The starting design was an antibody Fv modelled against large ribosomal subunit protein uL23, with its heavy chain (HC) and light chain (LC) covering adjoining parts of the target. All structures and binding effects described here were computed rather than measured.

Target sequence: MSWDVIKHPHVTEKAMNDMDFQNKLQFAVDDRASKGEVADAVEEQYDVTVEQVNTQNTMDGEKKAVVRLSEDDDAQEVASRIGVF

Starting design: VH: QVQLVQSGAEVKKPGSSVKVSCKASGYDFTKYLTSWVRQAPGQGLEYLGIIYPKFDVTNYNEKFKGRVTITADKSTSTAYMELSSLRSEDTAVYYCARWDPFKKNDDDDFDVWGQGTMVTVSS VL: DVVMTQSPLSLPVTLGQPASISCRSSQSLKYRTGTSLLYWFQQRPGQSPRRLIYKASNRDSGVPDRFSGSGSGTDFTLKISRVEAEDVGVYYCMQIFQAPRTFGQGTKLEIK

This is the structural model for those sequences.
């Protein structure tokens, strides 16, 4: 794929709450990306299993993805490995 | 061949700044984290900060807050670390390092470290 | 900051004998899944550091199987089953559980 599906992680208070309490990570993603493409990209890049992806367009024209990980994965652990949370 | 090549040794006066470069080759620089670690003579390792070039996002050791800036130039596959307001205690070898904490085994196989850059701060 | 404490700081060992290095963190490094984000590095004399162990117990590619990591939570151990001359150097543990990432003080392994 010549374009990146995942643009950057979100590190807002809500994203942190989702990570801490809901086993979710939030990303800005390419507006062309389907939920399936987001799931595949997250699974490949972070070596996790994705249970669910929800997307929405934000007011600034970005597409936001909220990604819930399987019970065998820990969003807090992934965030620590990313190193920018 | 995967490698990180750092800029040469520097001698600086207290109060000045130093900017060390770290050029990556043999891999997709934007897909990996690049971190900076230093080692004062005869002492252990100290983490400075990290950059994720794909997202251009950084995280710094708060101990160096306001003095360290880490940047990346994706077009040249080069990371930079700048340390300002230098003190004699900043005399150390500065390393850049790539590793992939996301992969657990096999084909990614390794972390990669630069050769180190000696920065000497003396009056 | 999470403080990482290594012991011993100096470890003279006879060739062919086992060696054991302890690393203790000031707080638990364990996640809900049981994973502990604890890493071990080796620095041979005059060389850059090299990662040996990731996530407490996983050997990095190309690391001899005489190296093993164990432990969870706050107490971690690096073992070398049969020390060889090439194992001389300083060993560091590092945590990435909580920013900033921090290293132990190092353990200098020497052949006696």
């Amino acid at each position: 794929m010549s374009w990146d599906v995942i643009k950057h992680p979100h590190v807002t208070e809500k994203a942190m709450n989702d990570m801490d309490f809901q086993n979710k990570l939030q990303f800005a993603v390419d507006d062309r990306a389907s939920k399936g493409e987001v799931a595949d990209a997250v699974e490949e890049q972070y070596d996790v299993t994705v249970e669910q992806v929800n997307t929405q367009n934000t007011m600034d024209g970005e597409k936001k993805a909220v990604v819930r990980l399987s019970e065998d994965d820990d969003a807090q652990e992934v965030a620590s490995r990313i190193g920018v949370f | 061949q995967v490698q990180l090549v750092q800029s040469g040794a520097e001698v600086k006066k207290p109060g000045s700044s130093v900017k060390v470069s770290c050029k990556a080759s043999g891999y997709d620089f934007t897909k990996y984290l690049t971190s900076w670690v230093r080692q004062a003579p005869g002492q252990g390792l100290e983490y400075l900060g990290i950059i994720y070039p794909k997202f251009d996002v950084t995280n710094y050791n708060e101990k160096f807050k306001g003095r360290v800036t880490i940047t990346a130039d994706k077009s040249t596959s080069t990371a930079y670390m700048e340390l300002s307001s230098l003190r004699s205690e900043d005399t150390a070898v500065y390393y850049c390092a790539r590793w992939d904490p996301f992969k657990k085994n096999d084909d990614d196989d390794f972390d990669v470290w630069g050769q180190g850059t000696m920065v000497t701060v003396s009056s | 900051d999470v403080v990482m404490t290594q012991s011993p700081l100096s470890l003279p060992v006879t060739l062919g004998q086992p060696a054991s290095i302890s690393c203790r963190s000031s707080q638990s490094l364990k996640y809900r899944t049981g994973t502990s984000l604890l890493y071990w590095f080796q620095q041979r004399p005059g060389q850059s550091p090299r990662r040996l162990i990731y996530k407490a117990s996983n050997r990095d590619s190309g690391v001899p199987d005489r190296f093993s990591g164990s432990g969870s939570g706050t107490d971690f151990t690096l073992k070398i089953s049969r020390v060889e001359a090439e194992d001389v150097g300083v060993y560091y543990c590092m945590q990435i559980f909580q920013a900033p990432r921090t290293f132990g003080q190092g353990t200098k392994l020497e052949i006696k």

Residues are numbered sequentially along each chain, not by an antibody convention. In CDR-H2, HC Phe55 lay along target Ile6 to Pro9, while HC Tyr52 and Val57 rested against target Ile82 and Val84, respectively. CDR-H3 met target Tyr46, Asp47 and Arg81. On the other side, CDR-L1 followed the acidic stretch from target Glu71 to Glu77, and CDR-L3 reached target Ser80 and Arg81.

## Variant 1: HC K54Y

With HC K54Y on the binder, predicted affinity roughly matched that of the starting design, which remained the running best. The lysine had touched target Asp4 and hydrogen-bonded to Gln45, whereas the tyrosine leaned against target Lys7. Elsewhere, HC Lys104 shifted its packing from target Asp47 to Glu44, and LC Arg32 lost a backbone hydrogen bond to target Asp74. Gains and losses apparently cancelled.

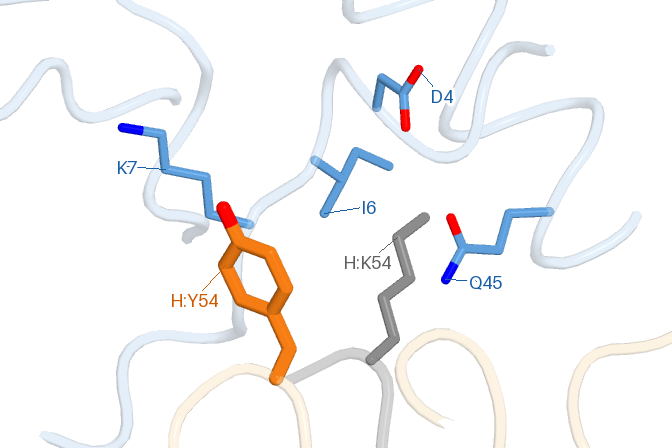
HC K54Y, with the old side chain in gray, the new one in orange, and target Asp4, Ile6, Lys7 and Gln45 in blue. Throughout, dashed lines are the polar contacts of just the one model drawn; the text counts only contacts that most of the models share.

## Variant 2: HC N59Q

HC N59Q seemed not to matter for predicted binding and was not kept. In CDR-H2, Asn59 had only grazed the target's last residues, Gly83 to Phe85. Glutamine, longer by a methylene, reached the backbone of target Phe85 with a hydrogen bond. Such a bond at a chain end may barely repay the cost of displacing water and ordering the partners.

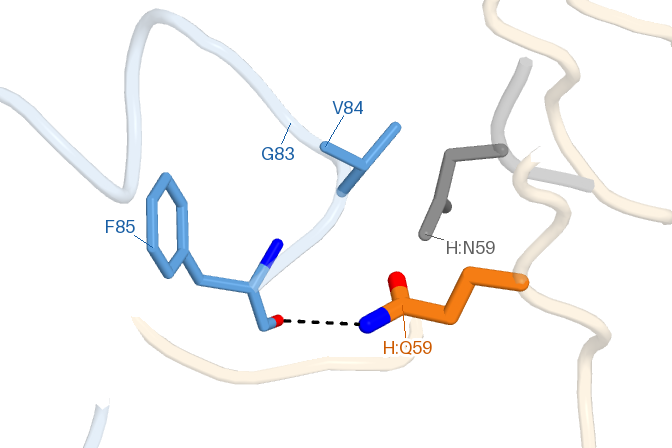
HC N59Q beside target Gly83, Val84 and Phe85.

## Variant 3: LC Y31S

Compared with the running best, the binder carrying LC Y31S showed a loss of predicted affinity. This CDR-L1 tyrosine had lain across target Asp74, Gln76 and Glu77 and hydrogen-bonded to Ser80. The serine variant could not be placed reliably. Serine retained a hydroxyl, but presumably lacked the ring's reach and surface.

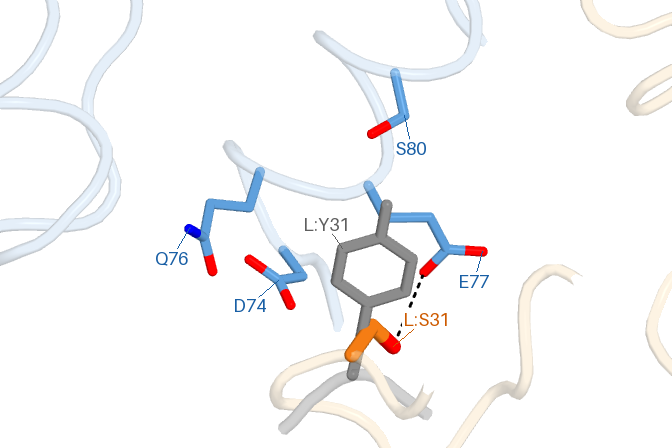
LC Y31S with target Asp74, Gln76, Glu77 and Ser80.

## Variant 4: LC Y31K

The calculations indicated that LC Y31K strongly disfavored complex formation. A positive charge might have seemed suited to target Asp74 and Glu77, but no dependable bound arrangement emerged. Together with the serine result, this suggested that the site valued the tyrosine's flat ring and its bond to target Ser80 above simple charge complementarity. LC Tyr31 stayed.

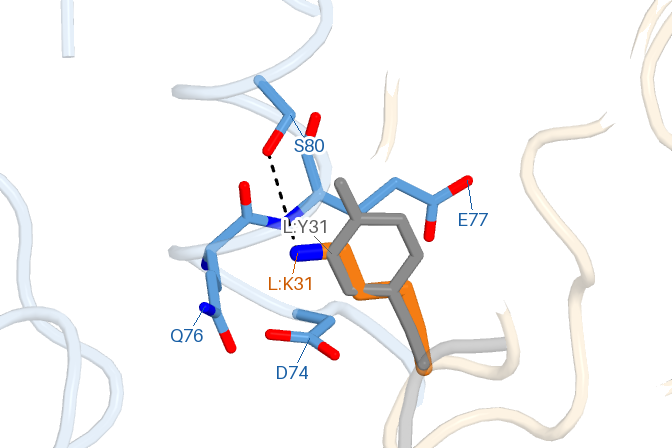
LC Y31K with target Asp74, Gln76, Glu77 and Ser80.

## Variant 5: HC V57A

Predicted binding improved with HC V57A, and this variant became the running best. Valine and alanine both touched target Val84 from CDR-H2, so the contacts alone did not explain the gain. Possibly the unbranched methyl group let the loop settle more comfortably while preserving the nonpolar contact.

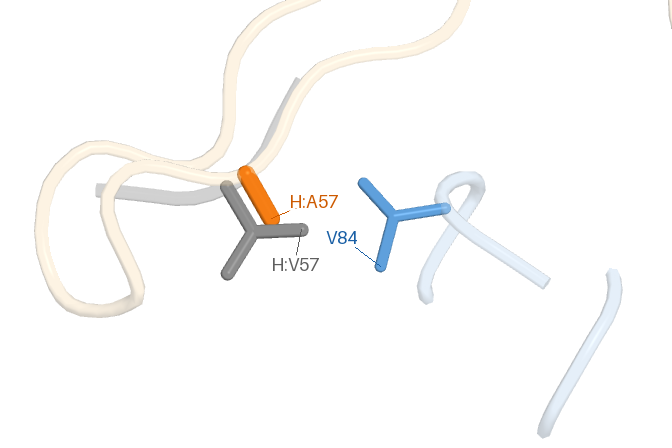
HC V57A next to target Val84.

## Variant 6: HC K54Y alongside Ala57

With HC K54Y on a binder that now carried HC Ala57, predicted affinity increased relative to the running best. Here the lysine had offered only a hydrogen bond to target Gln45. Tyrosine also bonded to Gln45, added a hydrogen bond to the backbone of target Ile6, and rested against Asp4 and Gln45. Nearby, HC Tyr52 gained contact with target Val84.

The same replacement had been neutral beside HC Val57, so the smaller alanine may have allowed a loop position that better suited the ring. HC K54Y+V57A was carried forward.

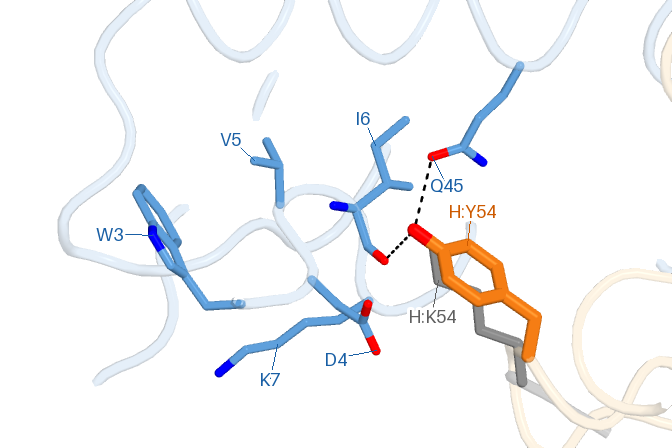
HC K54Y among target Trp3 to Lys7 and Gln45.

## Variant 7: HC A57F

HC A57F seemed to hurt predicted binding severely. Where alanine had touched only target Val84, phenylalanine also covered Gly83, and LC Ala99 gained contact with target Phe85. However, HC Tyr52 parted from target Val84, LC Leu37 parted from target Arg81, and HC Lys104 moved its packing from target Asp47 to Gln45. Changes so widely spread suggested that the ring had shifted the seating of the whole Fv.

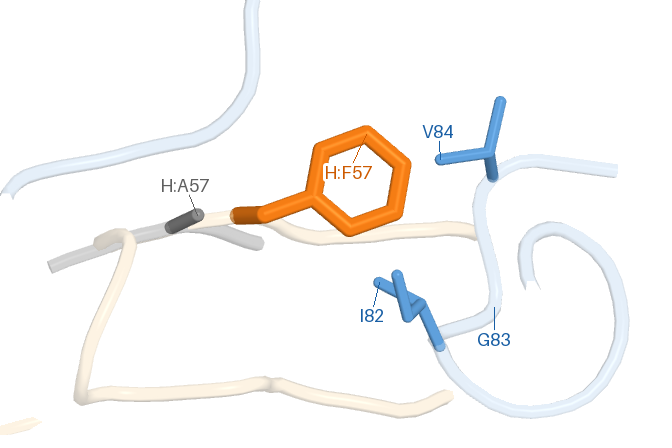
HC A57F beside target Ile82, Gly83 and Val84.

## Variant 8: LC R101L

Against the running best, the binder carrying LC R101L showed a large loss of computed affinity. In the running best, this CDR-L3 arginine hydrogen-bonded to the backbone of target Ser80. A leucine side chain could not supply that bond, a plausible cause of the loss, although the variant's own geometry remained uncertain.

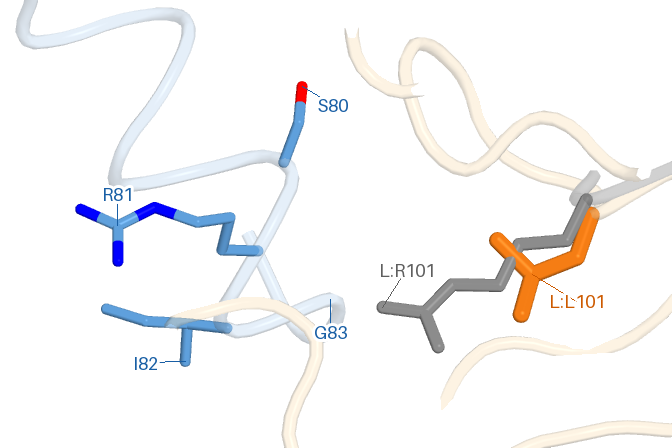
LC R101L, laid onto the earlier design's pose, with target Ser80 to Gly83.

## Variant 9: LC R101S

By calculation, LC R101S strongly disfavored complex formation, and it gave no trustworthy pose. Serine could donate a hydrogen bond but was probably too short to reach the backbone of target Ser80. Since neither a hydrophobic nor a small polar residue served, arginine's length and guanidinium group both appeared useful, and it was retained.

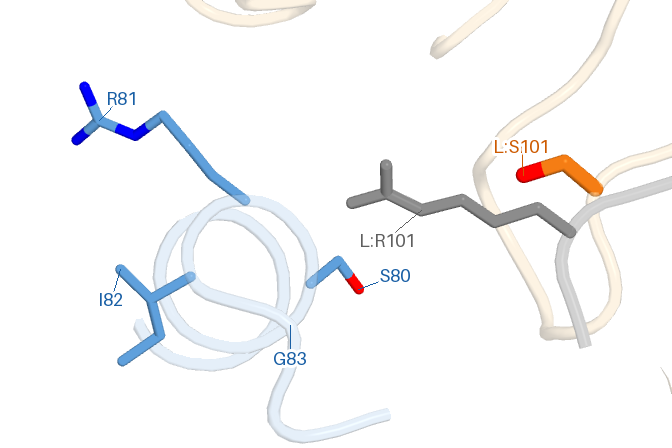
LC R101S with target Ser80, Arg81, Ile82 and Gly83.

## Variant 10: HC A57W

Modelled binding worsened sharply with HC A57W. Alanine had fitted against target Val84, but the position of the indole could not be established. With alanine ahead of valine and both aromatic residues far behind alanine, the simplest inference was that this site had little room.

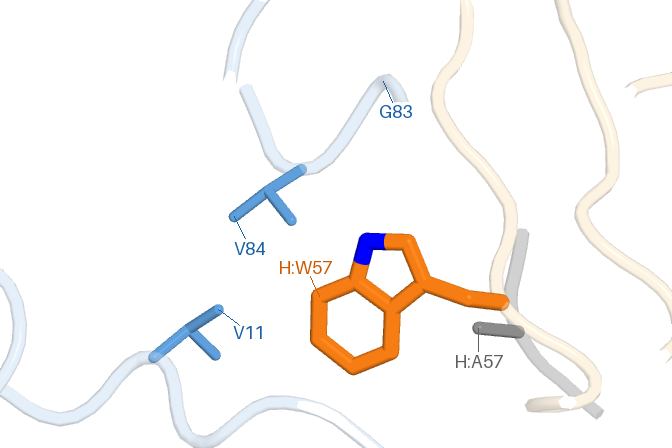
HC A57W with target Val11, Gly83 and Val84.

## Variant 11: HC F102S

With HC F102S on the binder, predicted affinity rose above that of the running best. The CDR-H3 phenylalanine had pressed against target Tyr46, whereas serine merely brushed target Gln45 and Arg81. Contacts of HC Tyr52 with target Val84 and LC Leu37 with target Arg81 also disappeared, as did a hydrogen bond from LC Thr33 to target Glu77.

These losses did not account for an improvement, though the ring may have cost more to accommodate than it returned. HC K54Y+V57A+F102S became the running best.

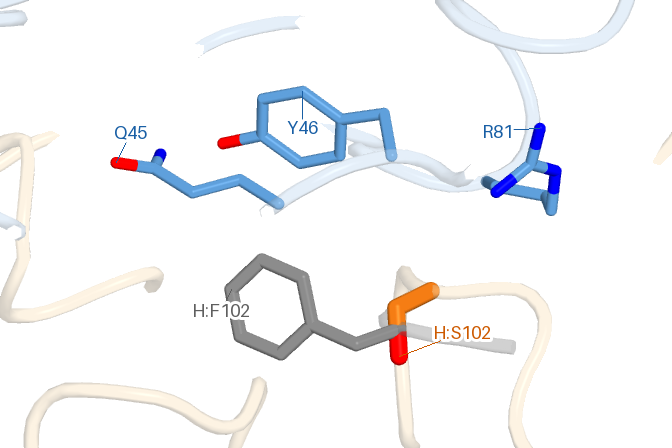
HC F102S near target Gln45, Tyr46 and Arg81.

## Variant 12: HC S102Y

HC S102Y appeared to hurt computed binding. Unlike the scarcely engaged serine, tyrosine lay against target Gln45 and Tyr46, and LC Thr33 gained contact with target Asp74. An aromatic residue here again made more contact yet fared worse, consistent with a penalty for bulk in this part of CDR-H3.

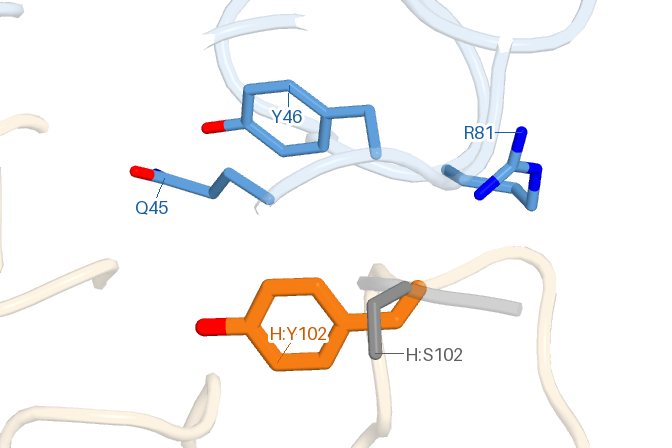
HC S102Y near target Gln45, Tyr46 and Arg81.

## Variant 13: HC S102T

Relative to the running best, the binder carrying HC S102T showed essentially no change in predicted affinity. Threonine, like serine, only skimmed target Gln45 and Arg81. The position seemed to tolerate an extra methyl group without profiting from it, and serine stayed.

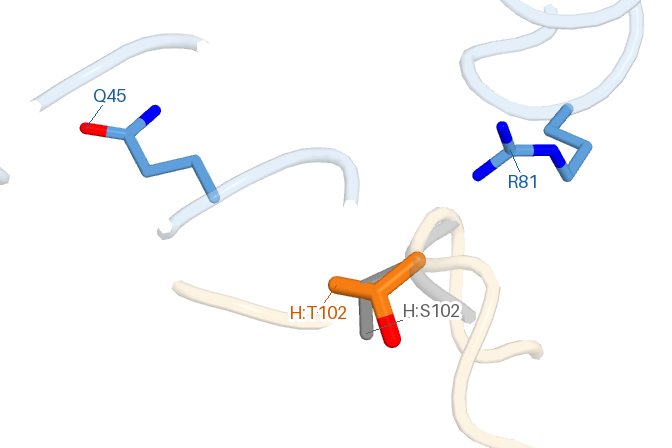
HC S102T near target Gln45 and Arg81.

## Variant 14: HC F55K

The calculations indicated that HC F55K heavily disfavored association with the target. In the running best, this CDR-H2 phenylalanine nestled among target Ile6, Lys7, His8, Pro9, Phe27 and Ile82. No reliable structure was obtained with lysine. The replacement probably sacrificed the ring's packing while bringing a positive charge into a largely nonpolar patch beside target Lys7.

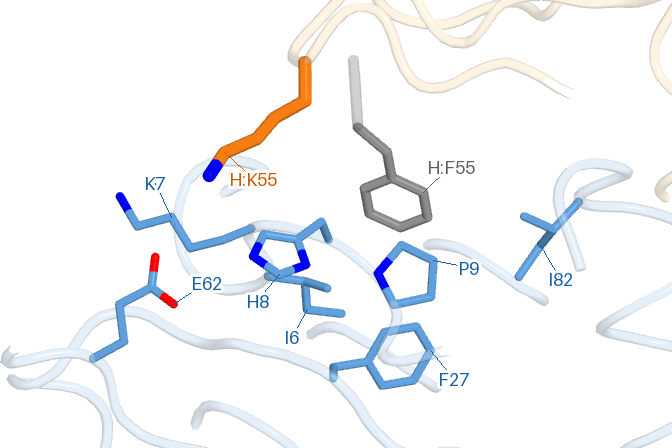
HC F55K, laid onto the earlier design's pose, with target Ile6 to Pro9, Phe27, Glu62 and Ile82.

## Variant 15: HC N59F

Predicted binding deteriorated greatly with HC N59F. Asparagine had made only glancing contact with target Gly83 to Phe85, and the phenylalanine variant could not be positioned with confidence. Because glutamine had been tolerated earlier, the rigid ring or the loss of the polar amide may have been responsible. Slight contact evidently did not mean that any side chain would do.

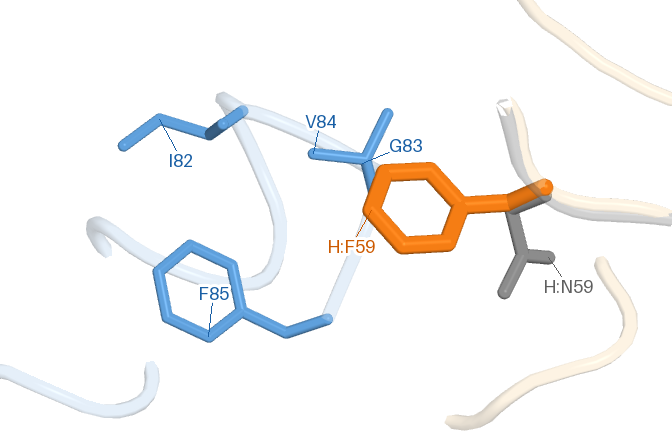
HC N59F, laid onto the earlier design's pose, with target Ile82 to Phe85.

## Variant 16: LC F97L

With LC F97L on the binder, predicted affinity was about level with the running best, and the replacement was not kept. Both residues hydrogen-bonded to target Ser80 through the CDR-L3 backbone, which probably explained the tolerance. Elsewhere, LC Tyr31 lost its bond to target Ser80, while HC Phe55, HC Pro101 and LC Lys55 gained packing against target Tyr46, Arg81 and Glu77, respectively.

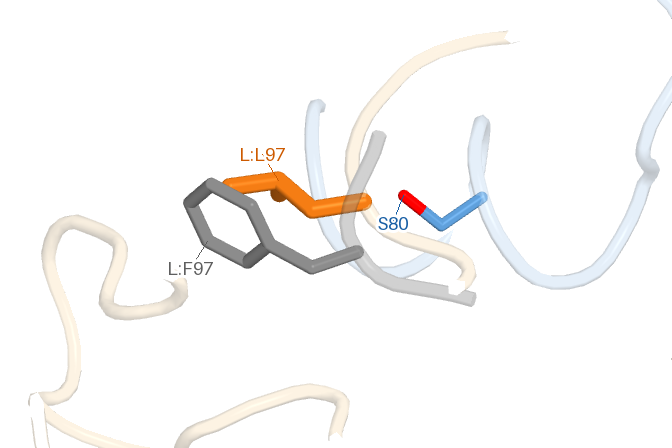
LC F97L next to target Ser80.

## The final design

The best design overall carried HC K54Y+V57A+F102S and an unchanged LC. Its predicted binding was far better than that of the starting design, and its interface was modelled with moderate confidence.

Final design: VH: QVQLVQSGAEVKKPGSSVKVSCKASGYDFTKYLTSWVRQAPGQGLEYLGIIYPYFDATNYNEKFKGRVTITADKSTSTAYMELSSLRSEDTAVYYCARWDPSKKNDDDDFDVWGQGTMVTVSS VL: DVVMTQSPLSLPVTLGQPASISCRSSQSLKYRTGTSLLYWFQQRPGQSPRRLIYKASNRDSGVPDRFSGSGSGTDFTLKISRVEAEDVGVYYCMQIFQAPRTFGQGTKLEIK

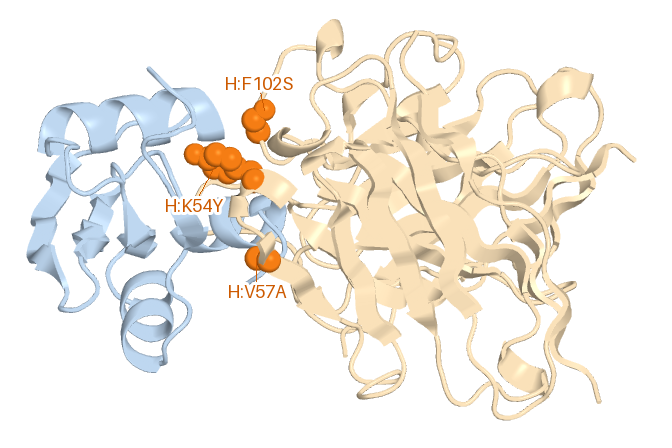
The whole final complex, with the target in pale blue, the binder in pale orange, and the side chains of HC K54Y+V57A+F102S as orange spheres.

## What the target asked of a binder

The predictions favored an aromatic anchor on each chain: HC Phe55 in the patch formed by target Ile6 to Pro9, Phe27 and Ile82, and LC Tyr31 across target Asp74, Gln76 and Glu77. They also favored the long hydrogen-bond donor LC Arg101, which reached the backbone of target Ser80. Tyrosine at HC 54 added packing and hydrogen bonds around target Trp3, Ile6 and Gln45, but helped only once HC 57 was alanine.

Around these anchors, the predictions preferred modest side chains: alanine at HC 57, serine or threonine at HC 102, and asparagine or glutamine at HC 59. LC 97, which bonded through its backbone, accepted phenylalanine or leucine. The replacements to avoid were lysine at either aromatic anchor, serine at LC 31, leucine or serine at LC 101, and aromatic rings at HC 57, 59 or 102, even where a ring touched more of the target.